# Fitting a nanobody to the helices of a YCII-related domain

A helical surface that mixes greasy and charged side chains is an awkward thing to bind. A partner must cover the hydrophobic ones without stranding polar groups away from water. This site, on a YCII-related domain-containing protein, sets valine and phenylalanine among histidines, acids and arginines.

Target: MRFLCLIYTSVDVDGRLTQSEMNHLIGEHFVYDEDLRQDGTLIVSDALELRNKSIVIRPHGDTFSVTDGPFVETKEHLAGFYLIEAPDLESATDIAKHIPSARYGAIEIRPVRILTLRGDLAEER

Starting nanobody: EVQLQASGGGLVQAGGSLRLSCAASRSISSFLYSGWYRQAPGKQRELVASITGNGITYYPDSVKGRFAISRDNAENTVYLQMNSLKPEDTAVYYCNTLDNPRKSFWGQGTQVTVSS

All structures here are computed, and each effect on binding is a prediction from how the modelled interface scored, not a measurement. Numbering runs sequentially along each chain rather than by an antibody scheme. Every replacement was made in the nanobody, starting from the best design so far, called the parent.

## Asn96Trp + Pro101Val

This CDR3 mutant ranked far lower than the starting design. Asn96 had rested on target Val31 and Pro101 on target Phe30, but the mutant could not be placed with confidence. Tryptophan may have been too bulky, or the loop may have needed proline's rigidity.

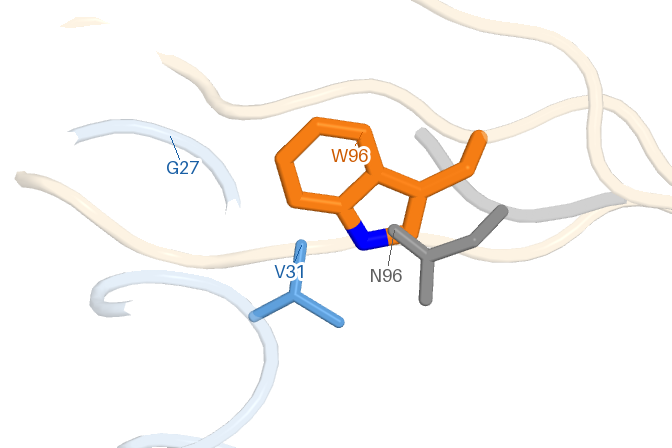
Asn96Trp near target Gly27 and Val31, with the old side chain gray, the new one orange and target residues blue. The close-ups each come from a single predicted structure, whose polar contacts are dashed; the discussion ignores those that don't recur across predictions.

## Ile28Val + Tyr33Met + Arg102Lys

The trio ranked higher and became the parent. In CDR1, position 28 made no steady contact either way, while Met33 lay against target Gly27 alone, where tyrosine had also reached His24 and Val31. In CDR3, Arg102 had pressed against target Arg37; lysine only grazed it and Glu34, perhaps easing repulsion between like charges.

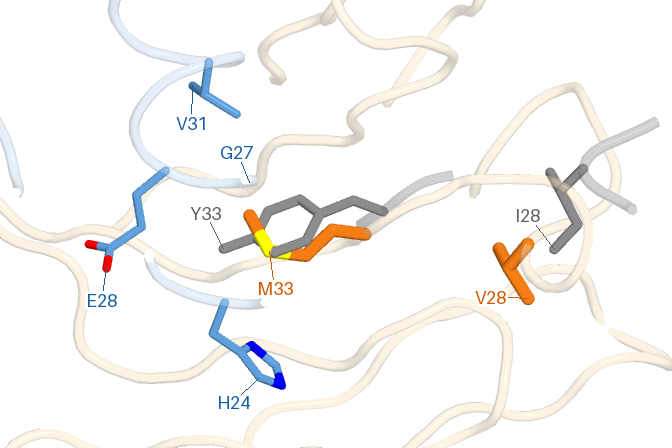
Tyr33Met and Ile28Val with target His24, Gly27, Glu28 and Val31.

## Met33Tyr

Restoring tyrosine ranked lower. Its ring reached target His24 as well as Gly27, while binder Thr52 lost its hold on His24. This single reversal suggests that methionine had contributed to the previous gain, despite touching less of the target.

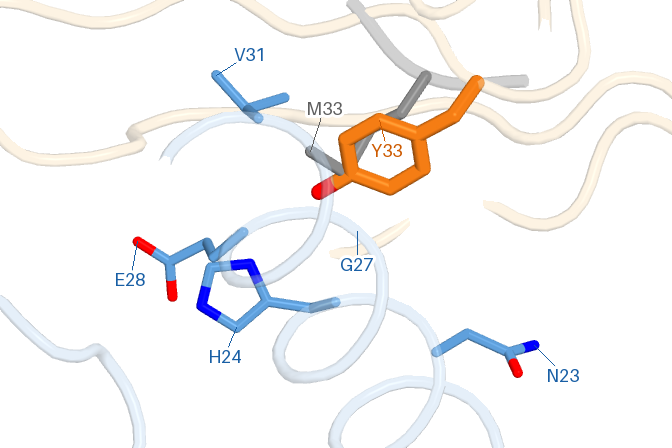
Met33Tyr with target His24, Gly27 and Val31.

## Tyr58Asp + Leu98Ile

This pair ranked far lower, with no reliable docking. In the parent, Tyr58 of CDR2 lay against target His24, and Leu98 of CDR3 covered target Gly27, Phe30 and Val31. Trading a ring for a charge could have been costly, as could branching the side chain nearer the backbone.

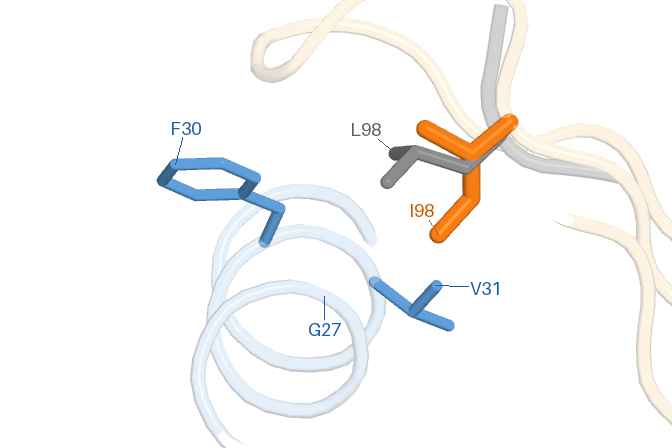
Leu98Ile overlaid on the parent's pose, near target Gly27, Phe30 and Val31.

## Met33Phe

Phenylalanine ranked about level with the parent, so methionine stayed. The ring added target His24 and Val31 to the Gly27 contact without any predicted benefit. Since an aromatic ring was tolerated, tyrosine's drawback was plausibly its hydroxyl.

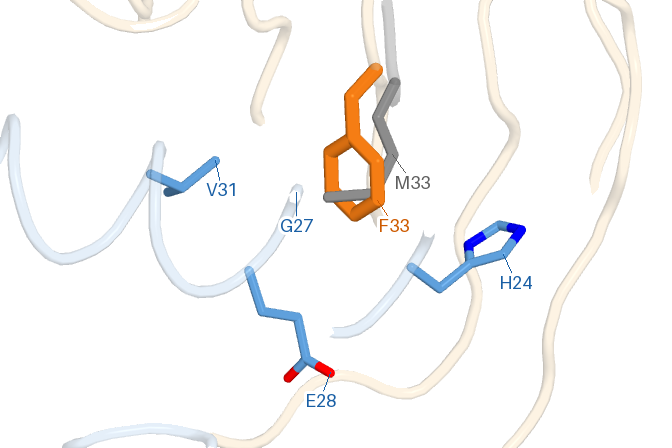
Met33Phe with target His24, Gly27 and Val31.

## Thr52Leu

This CDR2 replacement ranked higher and was carried forward. Threonine had touched target His24, and the longer leucine extended to Asn23 too, probably burying more surface. Elsewhere, binder Ile56 settled against target Ser20 and framework Gln44 gained a hydrogen bond to target His98, though binder Trp106 slipped off Val31.

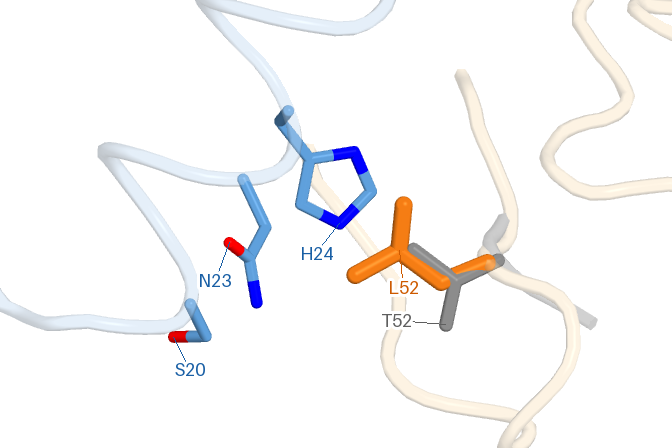
Thr52Leu with target Ser20, Asn23 and His24.

## Ile51Leu + Leu52Ser + Ser104Tyr

The mutant ranked far lower, and its position on the target was uncertain. Binder Ile51 had only brushed target His24, and Ser104 in CDR3 had skimmed target Val31 and Glu34. Serine at 52 probably gave up leucine's reach to Asn23, though the other replacements may share the blame.

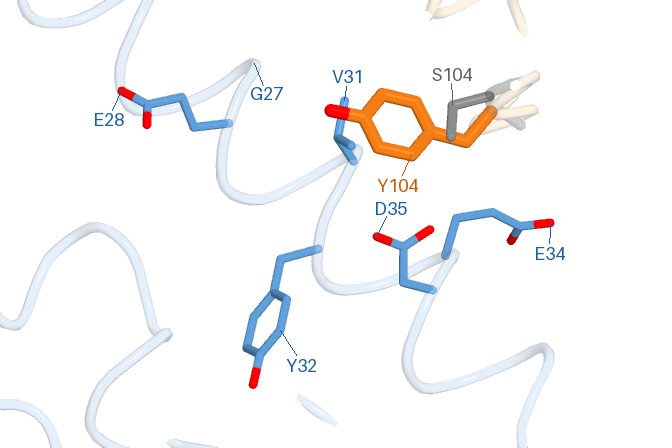
Ser104Tyr overlaid on the parent's pose, near target Val31, Glu34 and Asp35.

## Ser50Ala + Tyr58Asn + Leu98Ile

These replacements ranked far lower and yielded no trustworthy complex. Alanine removed the hydroxyl through which Ser50 in CDR2 bonded to target His24, and asparagine removed the ring beside that histidine. Leu98Ile was again paired with a change at 58, leaving its own effect unresolved.

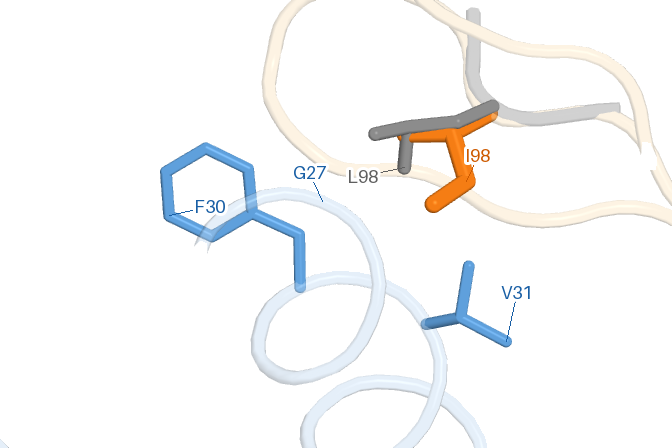
Leu98Ile laid onto the parent's pose beside target Gly27, Phe30 and Val31.

## Thr57Val + Tyr58Phe + Ser104Asp

Here the ranking was far lower, with no dependable binding mode. The CDR2 changes were modest, each removing a hydroxyl from a residue near target His24. Aspartate at 104 put a negative charge where serine had grazed target Glu34, so repulsion is one possible explanation.

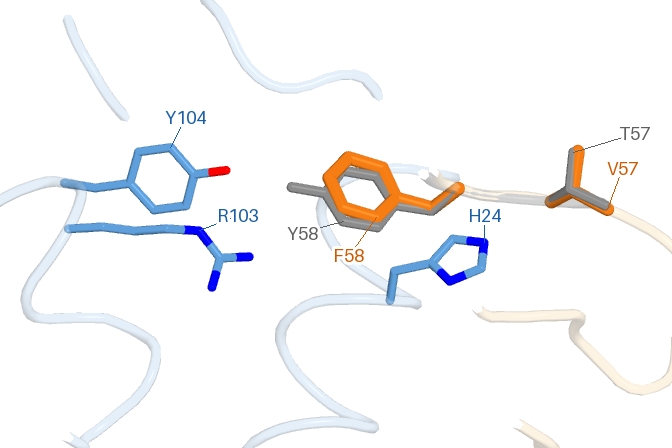
Tyr58Phe and Thr57Val overlaid on the parent's pose, with target His24, Arg103 and Tyr104.

## Asn96Gln + Ser104Arg

The double mutant ranked far lower. Yet Gln96 kept asparagine's contact with target Val31, and Arg104 went from serine's light touch to lying along target Glu34 and forming a salt bridge with Asp35. These contacts do not explain the drop.

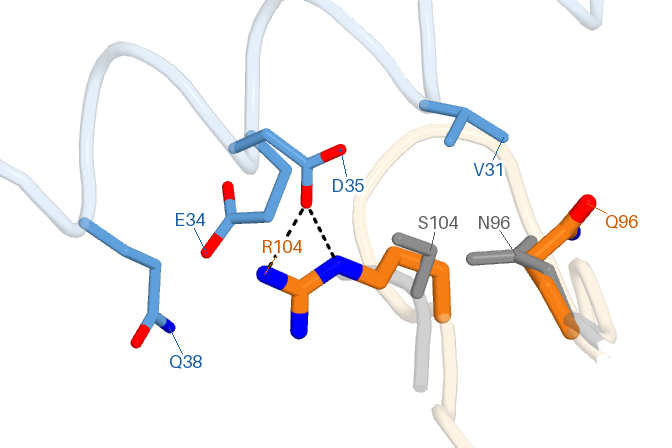
Ser104Arg and Asn96Gln with target Val31, Glu34 and Asp35.

## Pro101Val + Ser104Ile

This combination ranked lower. Valine lost proline's contact with target Phe30, while Ile104 spread over target Phe30, Val31 and Glu34. Binder Asn96 came off Val31, and Leu98 off both Gly27 and Val31, suggesting that the new contacts came at the expense of the original CDR3 fit.

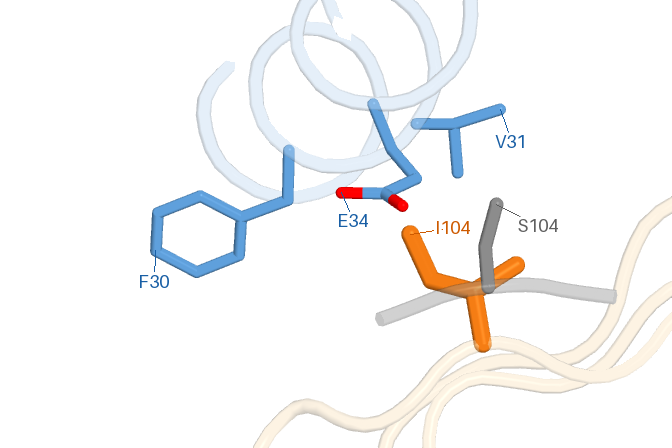
Ser104Ile with target Phe30, Val31 and Glu34.

## Leu52Gln + Tyr58Asp + Lys102Ile

The result ranked far lower, and no convincing arrangement emerged. Both Leu52 and Tyr58 had leaned on target His24, so making them more polar may have weakened that patch. Isoleucine also removed the charge from Lys102, which had sat loosely by target Glu34 and Arg37.

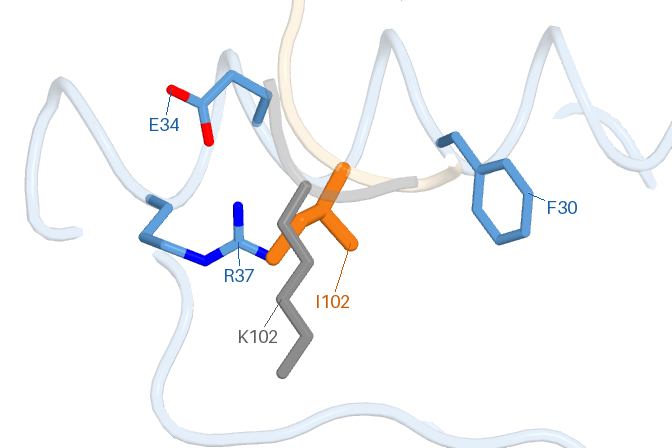
Lys102Ile overlaid on the parent's pose, near target Phe30, Glu34 and Arg37.

## Leu98Ala

Alanine ranked lower than leucine. It still touched target Phe30 but no longer reached Gly27 or Val31. Binder Pro101 also left Phe30, and framework Trp106 lost its packing and hydrogen bond with target Asp35. Leucine's bulk appeared to help seat its neighbors as well as cover the helix.

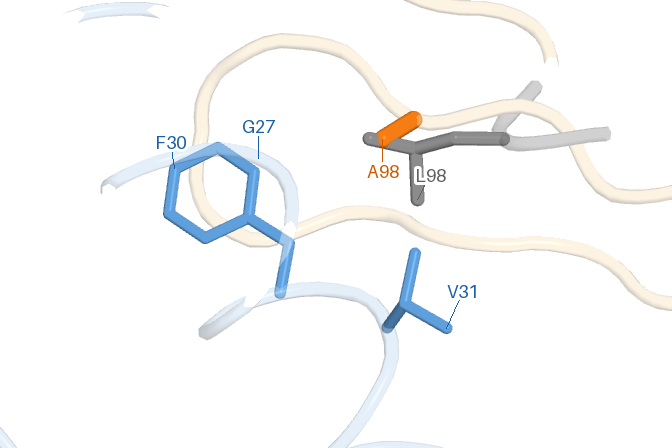
Leu98Ala with target Gly27, Phe30 and Val31.

## Asn96His + Leu98Asp + Lys102Asp

This CDR3 mutant ranked far lower and could not be docked convincingly. Histidine enlarged the residue facing target Val31. One aspartate replaced the leucine covering target Phe30 and Val31, and the other reversed the charge near target Glu34. Both acids probably suited their surroundings poorly.

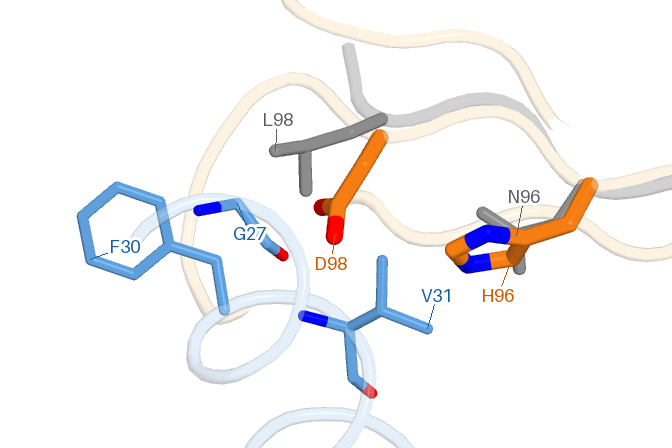
Leu98Asp and Asn96His overlaid on the parent's pose, with target Gly27, Phe30 and Val31.

## Ile56Ser + Lys103Arg

The pair ranked higher, and both replacements were kept. In CDR2, Ile56 had rested on target Ser20; serine instead hydrogen-bonded to Ser20 and His24 while keeping the backbone bond to His24. Binder Arg103 made no steady contact, where lysine had grazed target Glu34, and binder Trp106 regained Val31. Serine's new bonds are the likelier cause, although it was not tested alone.

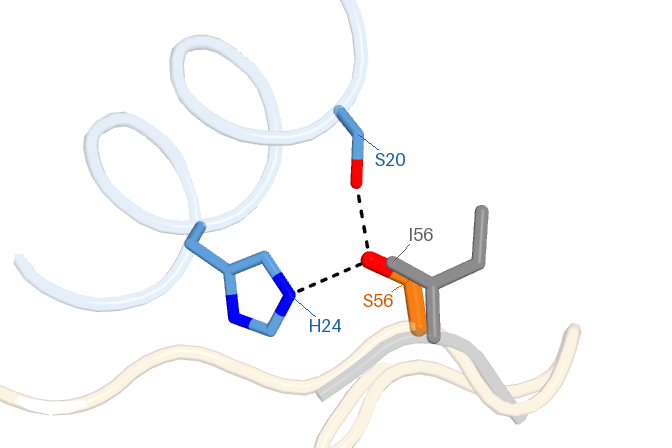
Ile56Ser with target Ser20 and His24.

## Ser56Arg + Thr57Leu

This mutant ranked lower. Arg56 lay against target Ser20 and kept the backbone bond to His24, but serine's side-chain hydrogen bonds were gone. Leu57, like threonine, made only glancing contact. The result fits a preference for a small hydroxyl at 56.

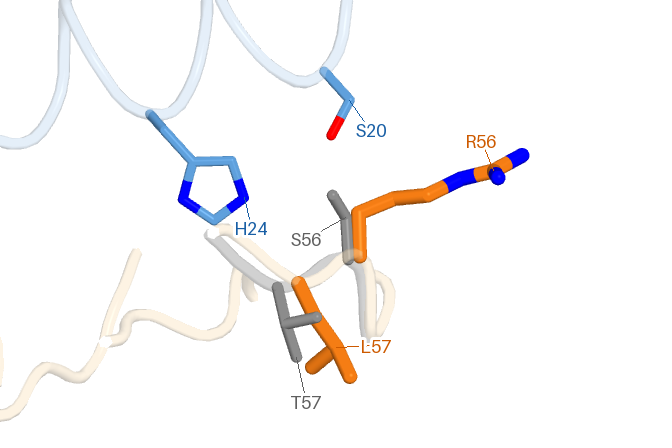
Ser56Arg and Thr57Leu with target Ser20 and His24.

## Ser50Glu + Leu52Tyr + Lys102Arg

Together these ranked far lower, leaving the docking in doubt. Larger side chains replaced Ser50, which had bonded to target His24, and Leu52, which had rested on target Asn23 and His24, possibly crowding that spot. Arginine at 102 may also have revived the repulsion with target Arg37.

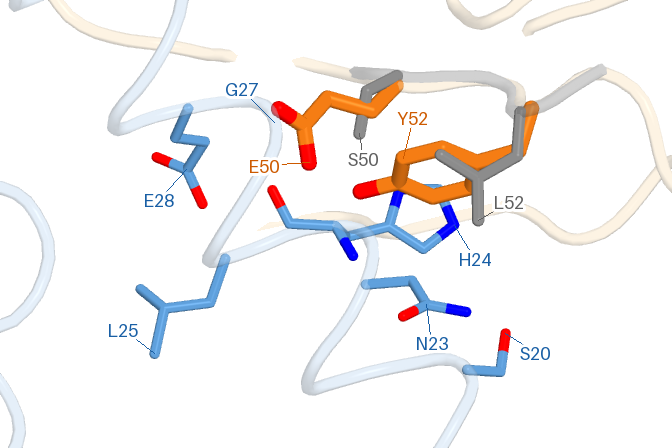
Leu52Tyr and Ser50Glu overlaid on the parent's pose, with target Asn23, His24 and Glu28.

## What this target wants

The best design carried Ile28Val + Tyr33Met + Thr52Leu + Ile56Ser + Arg102Lys + Lys103Arg. It ranked far higher than the starting nanobody, with a confidently predicted interface.

Final nanobody: EVQLQASGGGLVQAGGSLRLSCAASRSVSSFLMSGWYRQAPGKQRELVASILGNGSTYYPDSVKGRFAISRDNAENTVYLQMNSLKPEDTAVYYCNTLDNPKRSFWGQGTQVTVSS

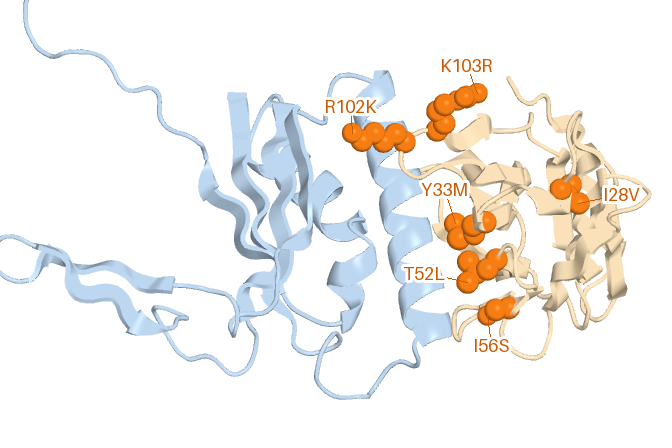
The whole final complex, with the target pale blue, the nanobody pale orange and side chains that differ from the start as orange spheres.

Around target Ser20, Asn23 and His24, the predictions favor a CDR2 that combines small hydroxyls with larger packing groups. Ser50 and Ser56 supplied hydrogen bonds, while Leu52 and Tyr58 rested against His24, the tyrosine also bonding to target Arg103. Every mutant that altered Tyr58 ranked far lower, though none changed it alone.

Over target Gly27, the predictions favor methionine or phenylalanine at binder position 33. Target Phe30 and Val31 appear to need leucine's hydrophobic bulk at 98, flanked by binder Asn96 and Pro101. The framework completed the modelled interface, with Trp106 on target Val31 and Asp35, Leu47 on target Glu28 and Gln44 on target His98.

The clearest things to avoid are tyrosine at 33 and alanine at 98. On weaker evidence from combined replacements, the predictions also disfavor acids at 58 or 98, arginine at 102, and larger residues at 96 or 104. Extra contacts, even a salt bridge, did not guarantee stronger predicted binding.